A protein surface that mixes charged side chains, hydrophobic patches and exposed backbone poses a problem of compensation: a binder must cover the greasy parts while giving new partners to the polar groups it strips of water. A RidA family protein from Hyphomicrobiales presented such a surface, built from helices, strands and loops, to an antibody Fv. All structures here were modelled, and every verdict on binding was a prediction drawn from scoring them, with nothing measured.

Target sequence: MTGQAKVDDTLLADAAYLPGQVANLTRGASVTAQTNEILERINDMLLREGTDKSEIILANIWLRDLASFEEMNRVWGAWMPDGGTPRRATFEDKNLPPMCAVRIDVAASRKSGGRQIF

Starting Fv: VH: EVQLVQSGAEVKKPGESLKISCKGSGYDFTSIYIGWVRQMPGKGLEWMGDIFPRHSFITYSEKFKVQVTISADKSISTAYLQWSSLKASDTAMYYCARIRFDSSTGNPTGFDYWGQGTLVTVSS VL: DIVMTQTPLSLSVTPGQPASISCRSSQSEQKYVDYRNLHWYLQKPGQSPQLLIYKASNRFSGVPDRFSGSGSGTDFTLKISRVEAEDVGVYYCSQFLLLVMTFGQGTKVEIK

The predicted pose of the binder on its target:
Amino acid sequence: MTGQAKVDDTLLADAAYLPGQVANLTRGASVTAQTNEILERINDMLLREGTDKSEIILANIWLRDLASFEEMNRVWGAWMPDGGTPRRATFEDKNLPPMCAVRIDVAASRKSGGRQIF
Amino acid sequence: EVQLVQSGAEVKKPGESLKISCKGSGYDFTSIYIGWVRQMPGKGLEWMGDIFPRHSFITYSEKFKVQVTISADKSISTAYLQWSSLKASDTAMYYCARIRFDSSTGNPTGFDYWGQGTLVTVSS
Amino acid sequence: DIVMTQTPLSLSVTPGQPASISCRSSQSEQKYVDYRNLHWYLQKPGQSPQLLIYKASNRFSGVPDRFSGSGSGTDFTLKISRVEAEDVGVYYCSQFLLLVMTFGQGTKVEIK
């Protein structure tokens, strides 16, 4: 996490954390295509962790160019469940890997239902 | 209609514990953050922290992180603010309020509905 | 840490005259996208705070159109085009950024 927030460390210690997701197949393609690839991969990774996108609590988004914000955000908004509004921060990063326009980190709570060490 | 109803005023002595409550109604309690705001007598507003009840995801102001515990009970749509050992300097008005988020961006748009406040007085 | 600085801290206004309150965020050096995430509240005497303006310039439901907000980046302004007796109280700005909510110190508005 690159934010300066004071998050309860107990919850984050037990969260599913997916760092540094960038496009592989859609490098060089539109922000829409890259964001879709990244979010689909995040969805699959969360499912393998026993959770899903409705449990996302934090997200960081890096854009090579801030002019892409609205395009990225339309894809994100269509992907997120209604009422699921994780805390999110978006940054500009001119140093993303070549032909990558977007990078996304997420943290999600686990769905095991009983007490988890947070 | 959205309502946040807080527990009543408290008069306590230093060293005592206290748990005050904030019950939300008129909306899906589990899907919106509840924040706590302190106002010391004659002073301004201070954000203490907040909770997303569905996940019990809690964020604390650094100032308050070791002084209070924030929690929620989803089954009764209630958020809590709790002290294990009160000090005279804890004398203040405490508000709960919902944190509204812009659904299109996920960015917060501030506290849209506030509780009526709970006055906590701590004196010998 | 974000610091929100309000000016003036106190304002005495003749009824019917305009009033203006400024709020400055210390967040100017960050590379974040400007979402106009600055909000204004009024706390009338003896009452809970009420949301007036959200996202810099949007009036909350039921707020009279004599209230307007403007600004972006780090400098924001709340204007009351014609102050009325019911507008007395303390005005607060706030910004939510990086998971932290910060309030300005407040501006007390009185009728003279």

Numbering runs sequentially along each chain and follows no antibody scheme. Antibody residues are marked heavy or light, and unmarked residues belong to the target.

The starting interface centred on R87, a strand residue that formed a salt bridge with heavy D50 and lay against heavy Y33, heavy F101, light F96 and light L99. Each variant was made from the best design so far, called the parent, and compared with it.

Heavy G106K + heavy N107S, adjacent swaps in CDR-H3, ranked better than the start. The glycine had only grazed T85, P86 and R88. The lysine hydrogen-bonded to the backbone of G77 and M80, lay against M80 and D82, and formed a salt bridge with D82. The serine, like the asparagine before it, merely brushed R88, while heavy T59 lost its hydrogen bond to R87. An ammonium group suits a cluster of carbonyl and carboxylate oxygens, making the lysine the likelier contributor, although neither swap was tested alone. Both were carried forward.

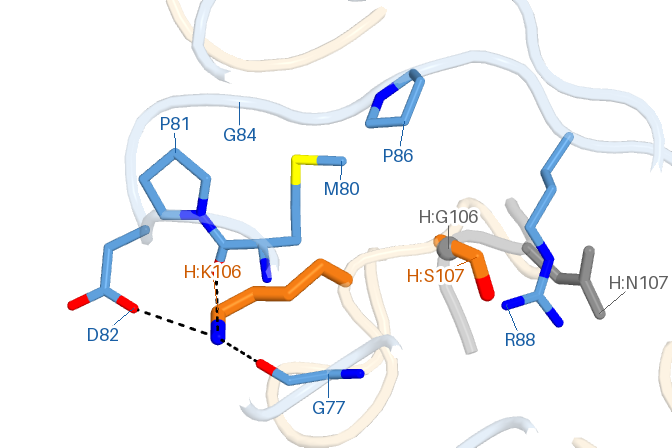
Heavy G106K + heavy N107S near G77, M80, D82 and R88, with old side chains gray, new ones orange and target residues blue. Each close-up shows one of several predicted models, with close polar atoms joined by dashes; the text goes by what most predictions agree on, which may be fewer bonds.

Heavy T105D + light V100P ranked far worse. In the parent, the CDR-H3 threonine rested on N73 and hydrogen-bonded through its backbone to W76, while the CDR-L3 valine touched Q4 and A5. The variant could not be placed reliably on the target. Burying an unpaired carboxylate or constraining the light loop with proline could each have been responsible.

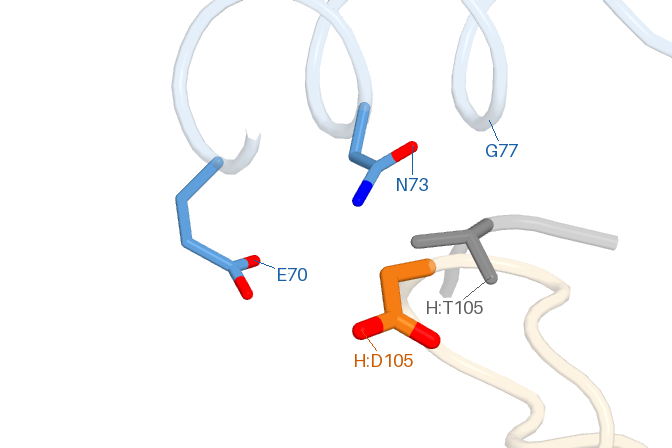
Heavy T105D laid onto the parent's pose, near E70, N73 and G77.

Predicted affinity was lower for heavy Y33E + light V33I. The CDR-H1 tyrosine had lain against R87. The CDR-L1 valine had fitted among L66, T90, F91 and E92, its backbone hydrogen-bonded to that of T90. No dependable pose emerged, so there was no evidence that glutamate paired with the arginine. Loss of the aromatic face, or crowding by the larger isoleucine, may have outweighed any attraction between charges.

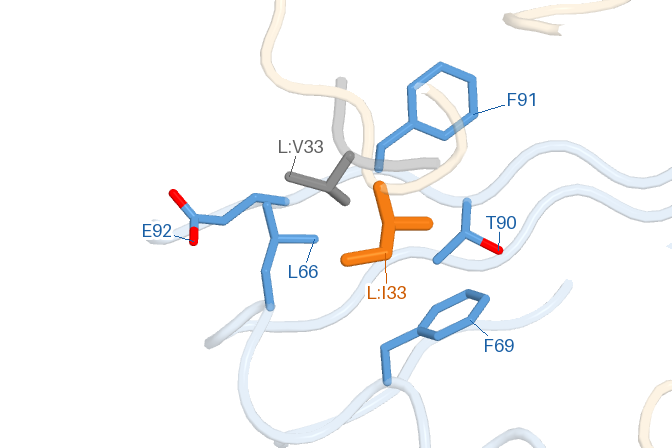
Light V33I among L66, F69, T90, F91 and E92.

Light Y32F + light D34N, both in CDR-L1, was far inferior by the score. The tyrosine had contacted F91, and the aspartate had touched F69 and T90, with hydrogen bonds to both the backbone and side chain of T90. The swaps largely preserved shape but removed a hydroxyl and a negative charge. Altered hydrogen bonding was a plausible cause, though the model offered no trustworthy arrangement in which to check it.

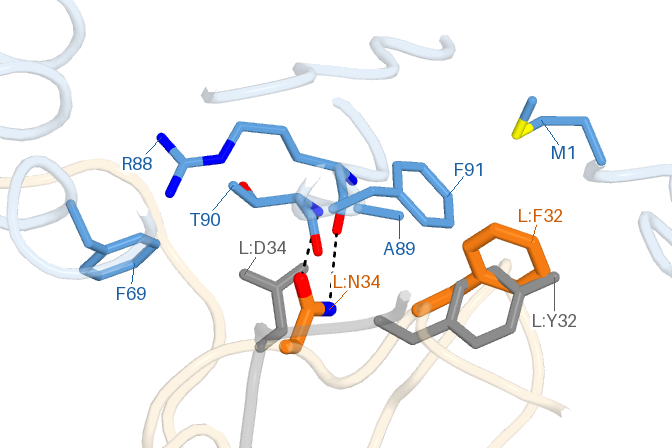
Light Y32F + light D34N beside F69, T90 and F91.

With heavy T105W + light D34S, the modelled interface improved. Where threonine had touched N73, tryptophan lay against F69 and R88, and its backbone hydrogen-bonded to R88 as well as W76. The serine gave up the aspartate's bonds to T90 and only skimmed that strand. The pose shifted: heavy Y33 gained a hydrogen bond to the T85 backbone and heavy S104 bonded to N73, while light V33 lost its packing against L66, T90 and F91.

A broad indole can cover both a phenyl ring and an arginine side chain, which may have repaid the light-chain losses. The smaller serine might equally have allowed the shift, so the credit belonged to the pair, which became part of the parent.

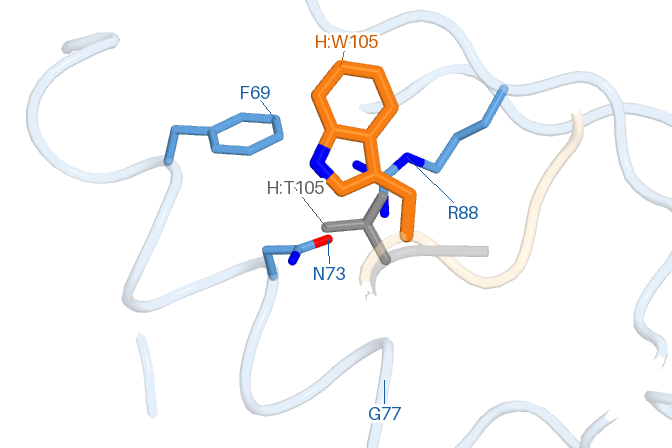
Heavy T105W with F69, N73, G77 and R88.

Heavy S104F + light K31V was predicted to weaken binding greatly. The CDR-H3 serine had hydrogen-bonded to the helical N73 through both backbone and hydroxyl, whereas the CDR-L1 lysine had no lasting target contact. The variant's placement was uncertain. A bulky ring at a small polar contact was the more obvious suspect, but an indirect effect on the light loop could not be excluded.

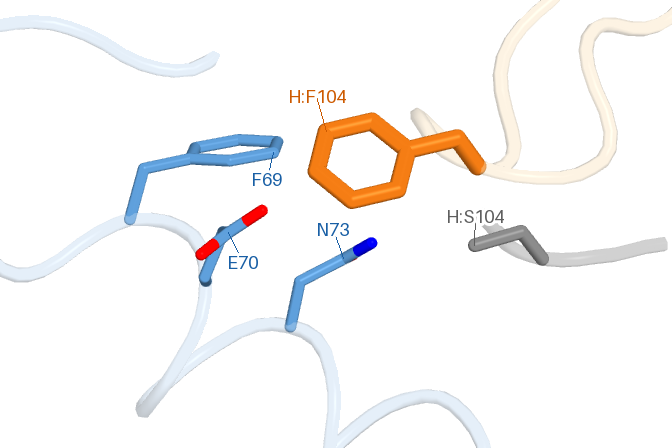
Heavy S104F beside F69, E70 and N73.

Heavy R54K, in CDR-H2, left the ranking essentially unchanged. The arginine had bonded to the backbone of S54 in the starting complex, but in the parent it made no persistent contact, and neither did the lysine. Exchanging one unengaged cation for another apparently mattered little, and the arginine was kept.

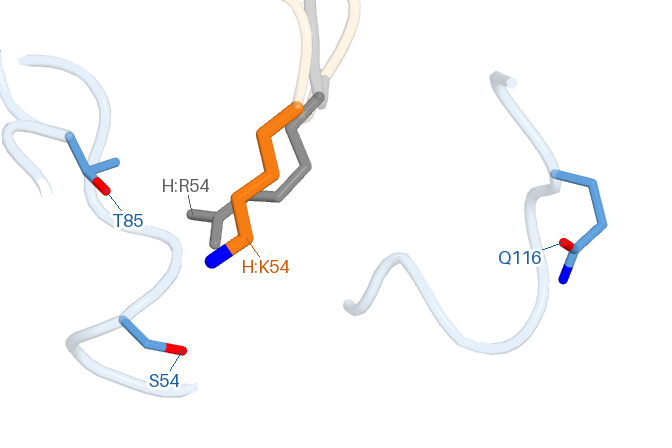
Heavy R54K with S54, T85 and Q116.

The modelled interface deteriorated sharply with heavy F101L + heavy K106R, both in CDR-H3. Phenylalanine had covered G83 and G84, whereas leucine touched T85. Arginine kept contact with M80 but lost the lysine's salt bridge to D82 and its bonds to the G77 and M80 backbone. Elsewhere, light V33 regained L66 and light Y35 traded its backbone bond with T90 for a hydrogen bond to E70, while heavy Y33 and the heavy S104 side chain lost their bonds to T85 and N73, respectively. Conserving charge had not conserved the contacts. The compact tip of lysine probably fitted those oxygens better, and a flat ring probably suited the exposed glycine backbone, but the effects could not be separated.

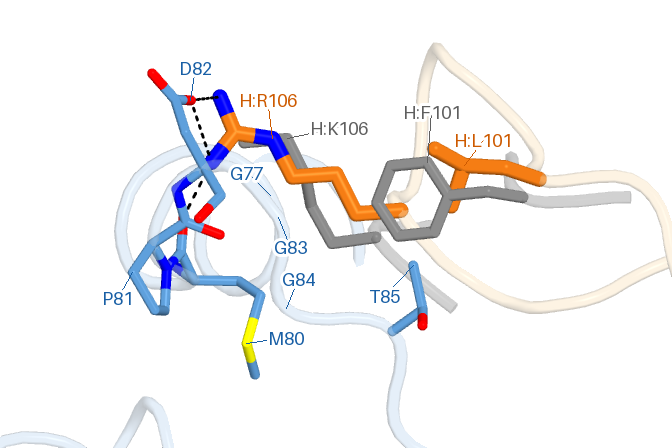
Heavy F101L + heavy K106R along G77, M80, D82, G83, G84 and T85.

Heavy D50W + light L98E also ranked far worse. The CDR-H2 aspartate had supplied the salt bridge to R87. The CDR-L3 leucine had contacted L58, R87, R88 and A89, and its backbone had hydrogen-bonded to R87. No convincing complex was obtained. Together the swaps took away the arginine's countercharge and put a carboxylate where hydrocarbon had packed, and either could have been costly.

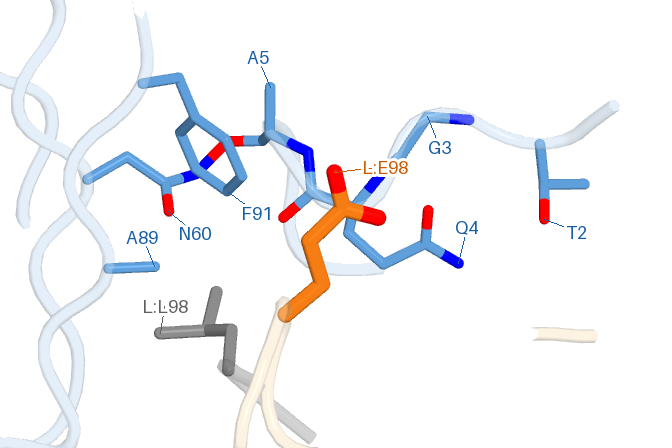
Light L98E superimposed on the parent's pose, near A5, N60, A89 and F91.

Heavy F57L, in CDR-H2, was predicted to strengthen binding. Phenylalanine had rested on L12 and L58, and leucine settled against the target's I57 and T85 instead. Heavy K106 added contact with W76, and heavy P108 moved from R87 to T85. In exchange, the heavy S104 side chain lost its bond to N73 and light L98 no longer packed against R87. The smaller, branched hydrophobe may have let the heavy loops sit more comfortably around T85. Because the swap stood alone, the gain could be assigned to it, and it was retained.

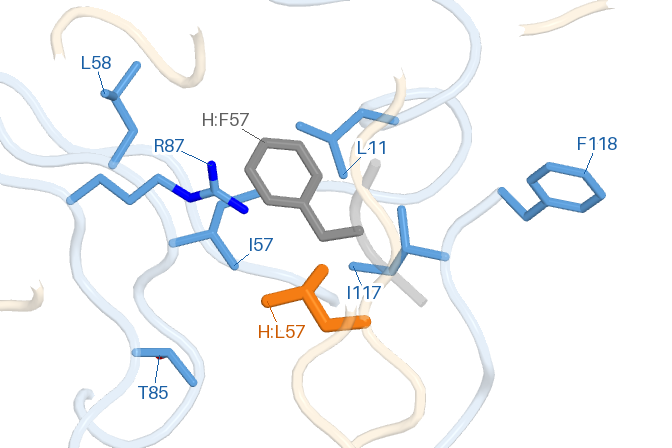
Heavy F57L among the target's L11, I57, L58, T85 and R87.

For heavy Y33V + heavy P108V, predicted affinity was much lower. The tyrosine had spanned T85 and R87 and hydrogen-bonded to the T85 backbone, while the CDR-H3 proline had lain on T85 and P86. The model settled on no reliable pose. Valine offers neither the reach and hydroxyl of tyrosine nor the backbone constraint of proline, so the pair may have loosened two holds on the same target segment.

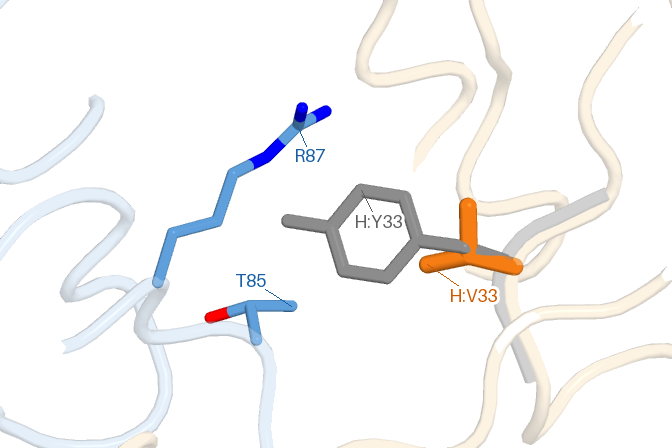
Heavy Y33V placed on the parent's pose, beside T85 and R87.

Heavy F101H + heavy W105D proved markedly inferior by the score. Histidine touched and hydrogen-bonded to T85, leaving the D82 to G84 stretch that phenylalanine had covered. Aspartate bonded to N73 but lacked the tryptophan's packing on F69 and R88 and its backbone bonds to W76 and R88. The pose shifted, adding contacts such as light L98 with F91 while separating heavy Y33 from R87 and heavy L57 from T85. The new hydrogen bonds seemingly could not repay the lost aromatic coverage.

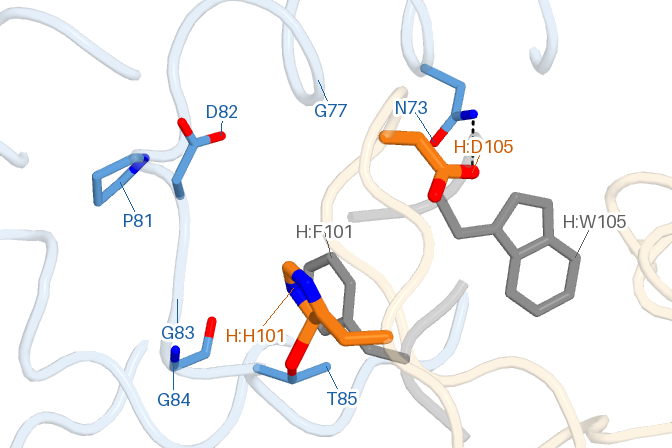
Heavy F101H + heavy W105D with N73, G77, D82, G83, G84 and T85.

Heavy S107E ranked far worse than the parent. Serine had come to hydrogen-bond with the backbone of P86 and R88, and glutamate replaced those bonds with a salt bridge to R88. As the pose moved, CDR-H2 gained contacts with the target's V7, D8 and I57, but heavy L57 left T85, and heavy W105 lost its bond to W76 and its packing on R88. The longer side chain probably formed its ion pair at the price of displacing its neighbours.

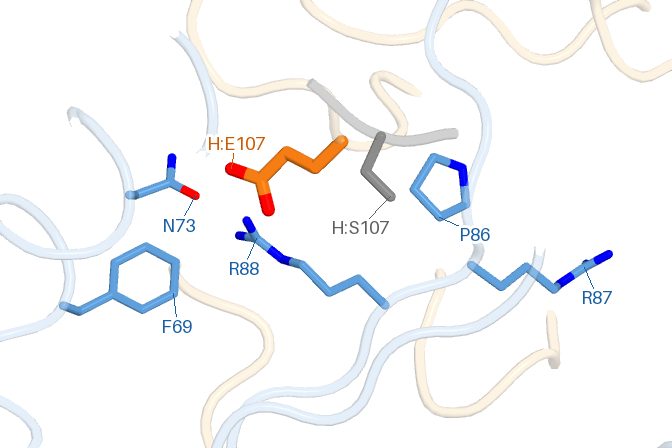
Heavy S107E near P86, R87 and R88.

A large weakening of binding was predicted for heavy K106V + light L99I. The lysine had stretched along W76, G77 and M80 to its salt bridge with D82, and the CDR-L3 leucine had nestled against V7, L58 and R87. The variant's binding geometry remained unresolved. Valine lacks the length and charge to replace that lysine, although branching closer to the backbone in isoleucine could also have spoiled the light chain's fit.

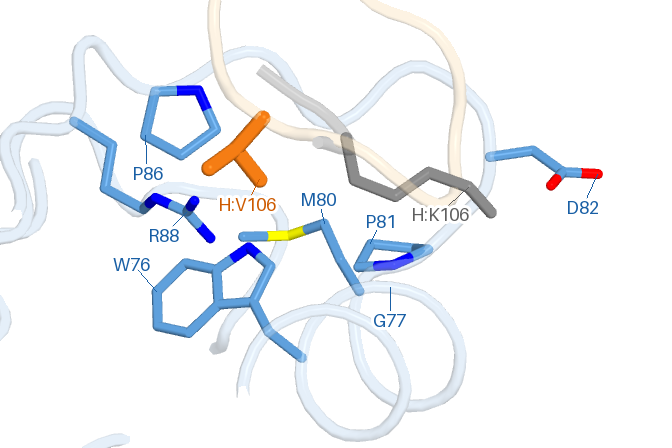
Heavy K106V with W76, G77, M80 and D82.

Heavy P108N + light Y35K made the modelled interface deteriorate severely. The proline had contacted T85 and P86. The CDR-L1 tyrosine had covered L66, F69 and T90 and paired its backbone with that of T90. Without a credible pose the cause stayed open: a more flexible heavy loop and a charge set against a hydrophobic patch were both possible.

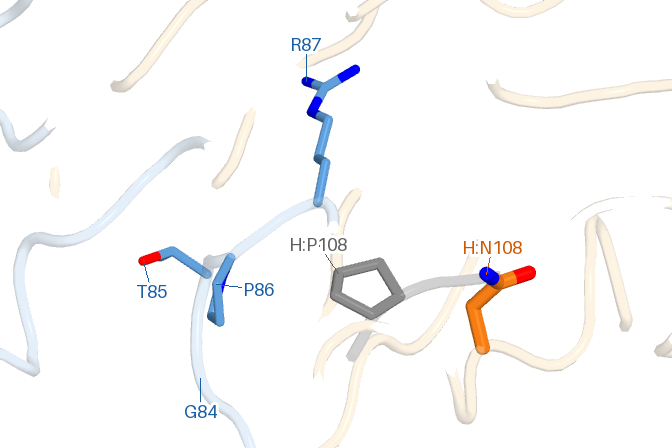
Heavy P108N overlaid on the parent's pose, near G84, T85, P86 and R87.

The best design overall carried heavy F57L + heavy T105W + heavy G106K + heavy N107S + light D34S. It ranked far better than the start, and its interface was predicted with moderate confidence.

Final Fv: VH: EVQLVQSGAEVKKPGESLKISCKGSGYDFTSIYIGWVRQMPGKGLEWMGDIFPRHSLITYSEKFKVQVTISADKSISTAYLQWSSLKASDTAMYYCARIRFDSSWKSPTGFDYWGQGTLVTVSS VL: DIVMTQTPLSLSVTPGQPASISCRSSQSEQKYVSYRNLHWYLQKPGQSPQLLIYKASNRFSGVPDRFSGSGSGTDFTLKISRVEAEDVGVYYCSQFLLLVMTFGQGTKVEIK

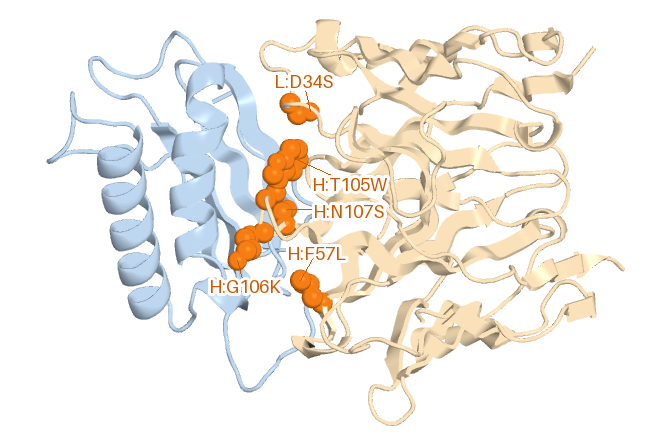
The whole final complex, with the target pale blue, the binder pale orange and side chains that differ from the start as orange spheres.

The predictions favored a CDR-H3 that followed the target's backbone as well as its side chains: tryptophan at heavy 105 against F69 and R88, lysine at heavy 106 reaching D82, a small hydrogen-bonding serine at heavy 107, and phenylalanine at heavy 101 over the glycines. Around T85 they preferred leucine to phenylalanine at heavy 57, alongside heavy Y33 and heavy P108. R87 kept an acidic partner in heavy D50 and hydrophobic cover from light F96 and light L99, while light Y32 and light Y35 laid aromatic rings on the F91 and L66/F69 patches.

The preferences at heavy 57 and heavy 107 rested on single swaps, and the others on paired swaps or contacts alone. Within that limit, the predictions argued against acids at heavy 105 and heavy 107, bulk at heavy 104, and stripping R87 of its partners. They also warned against assuming that a similar side chain was a safe substitute at an engaged position, or that a new salt bridge would outweigh the fit it disturbed.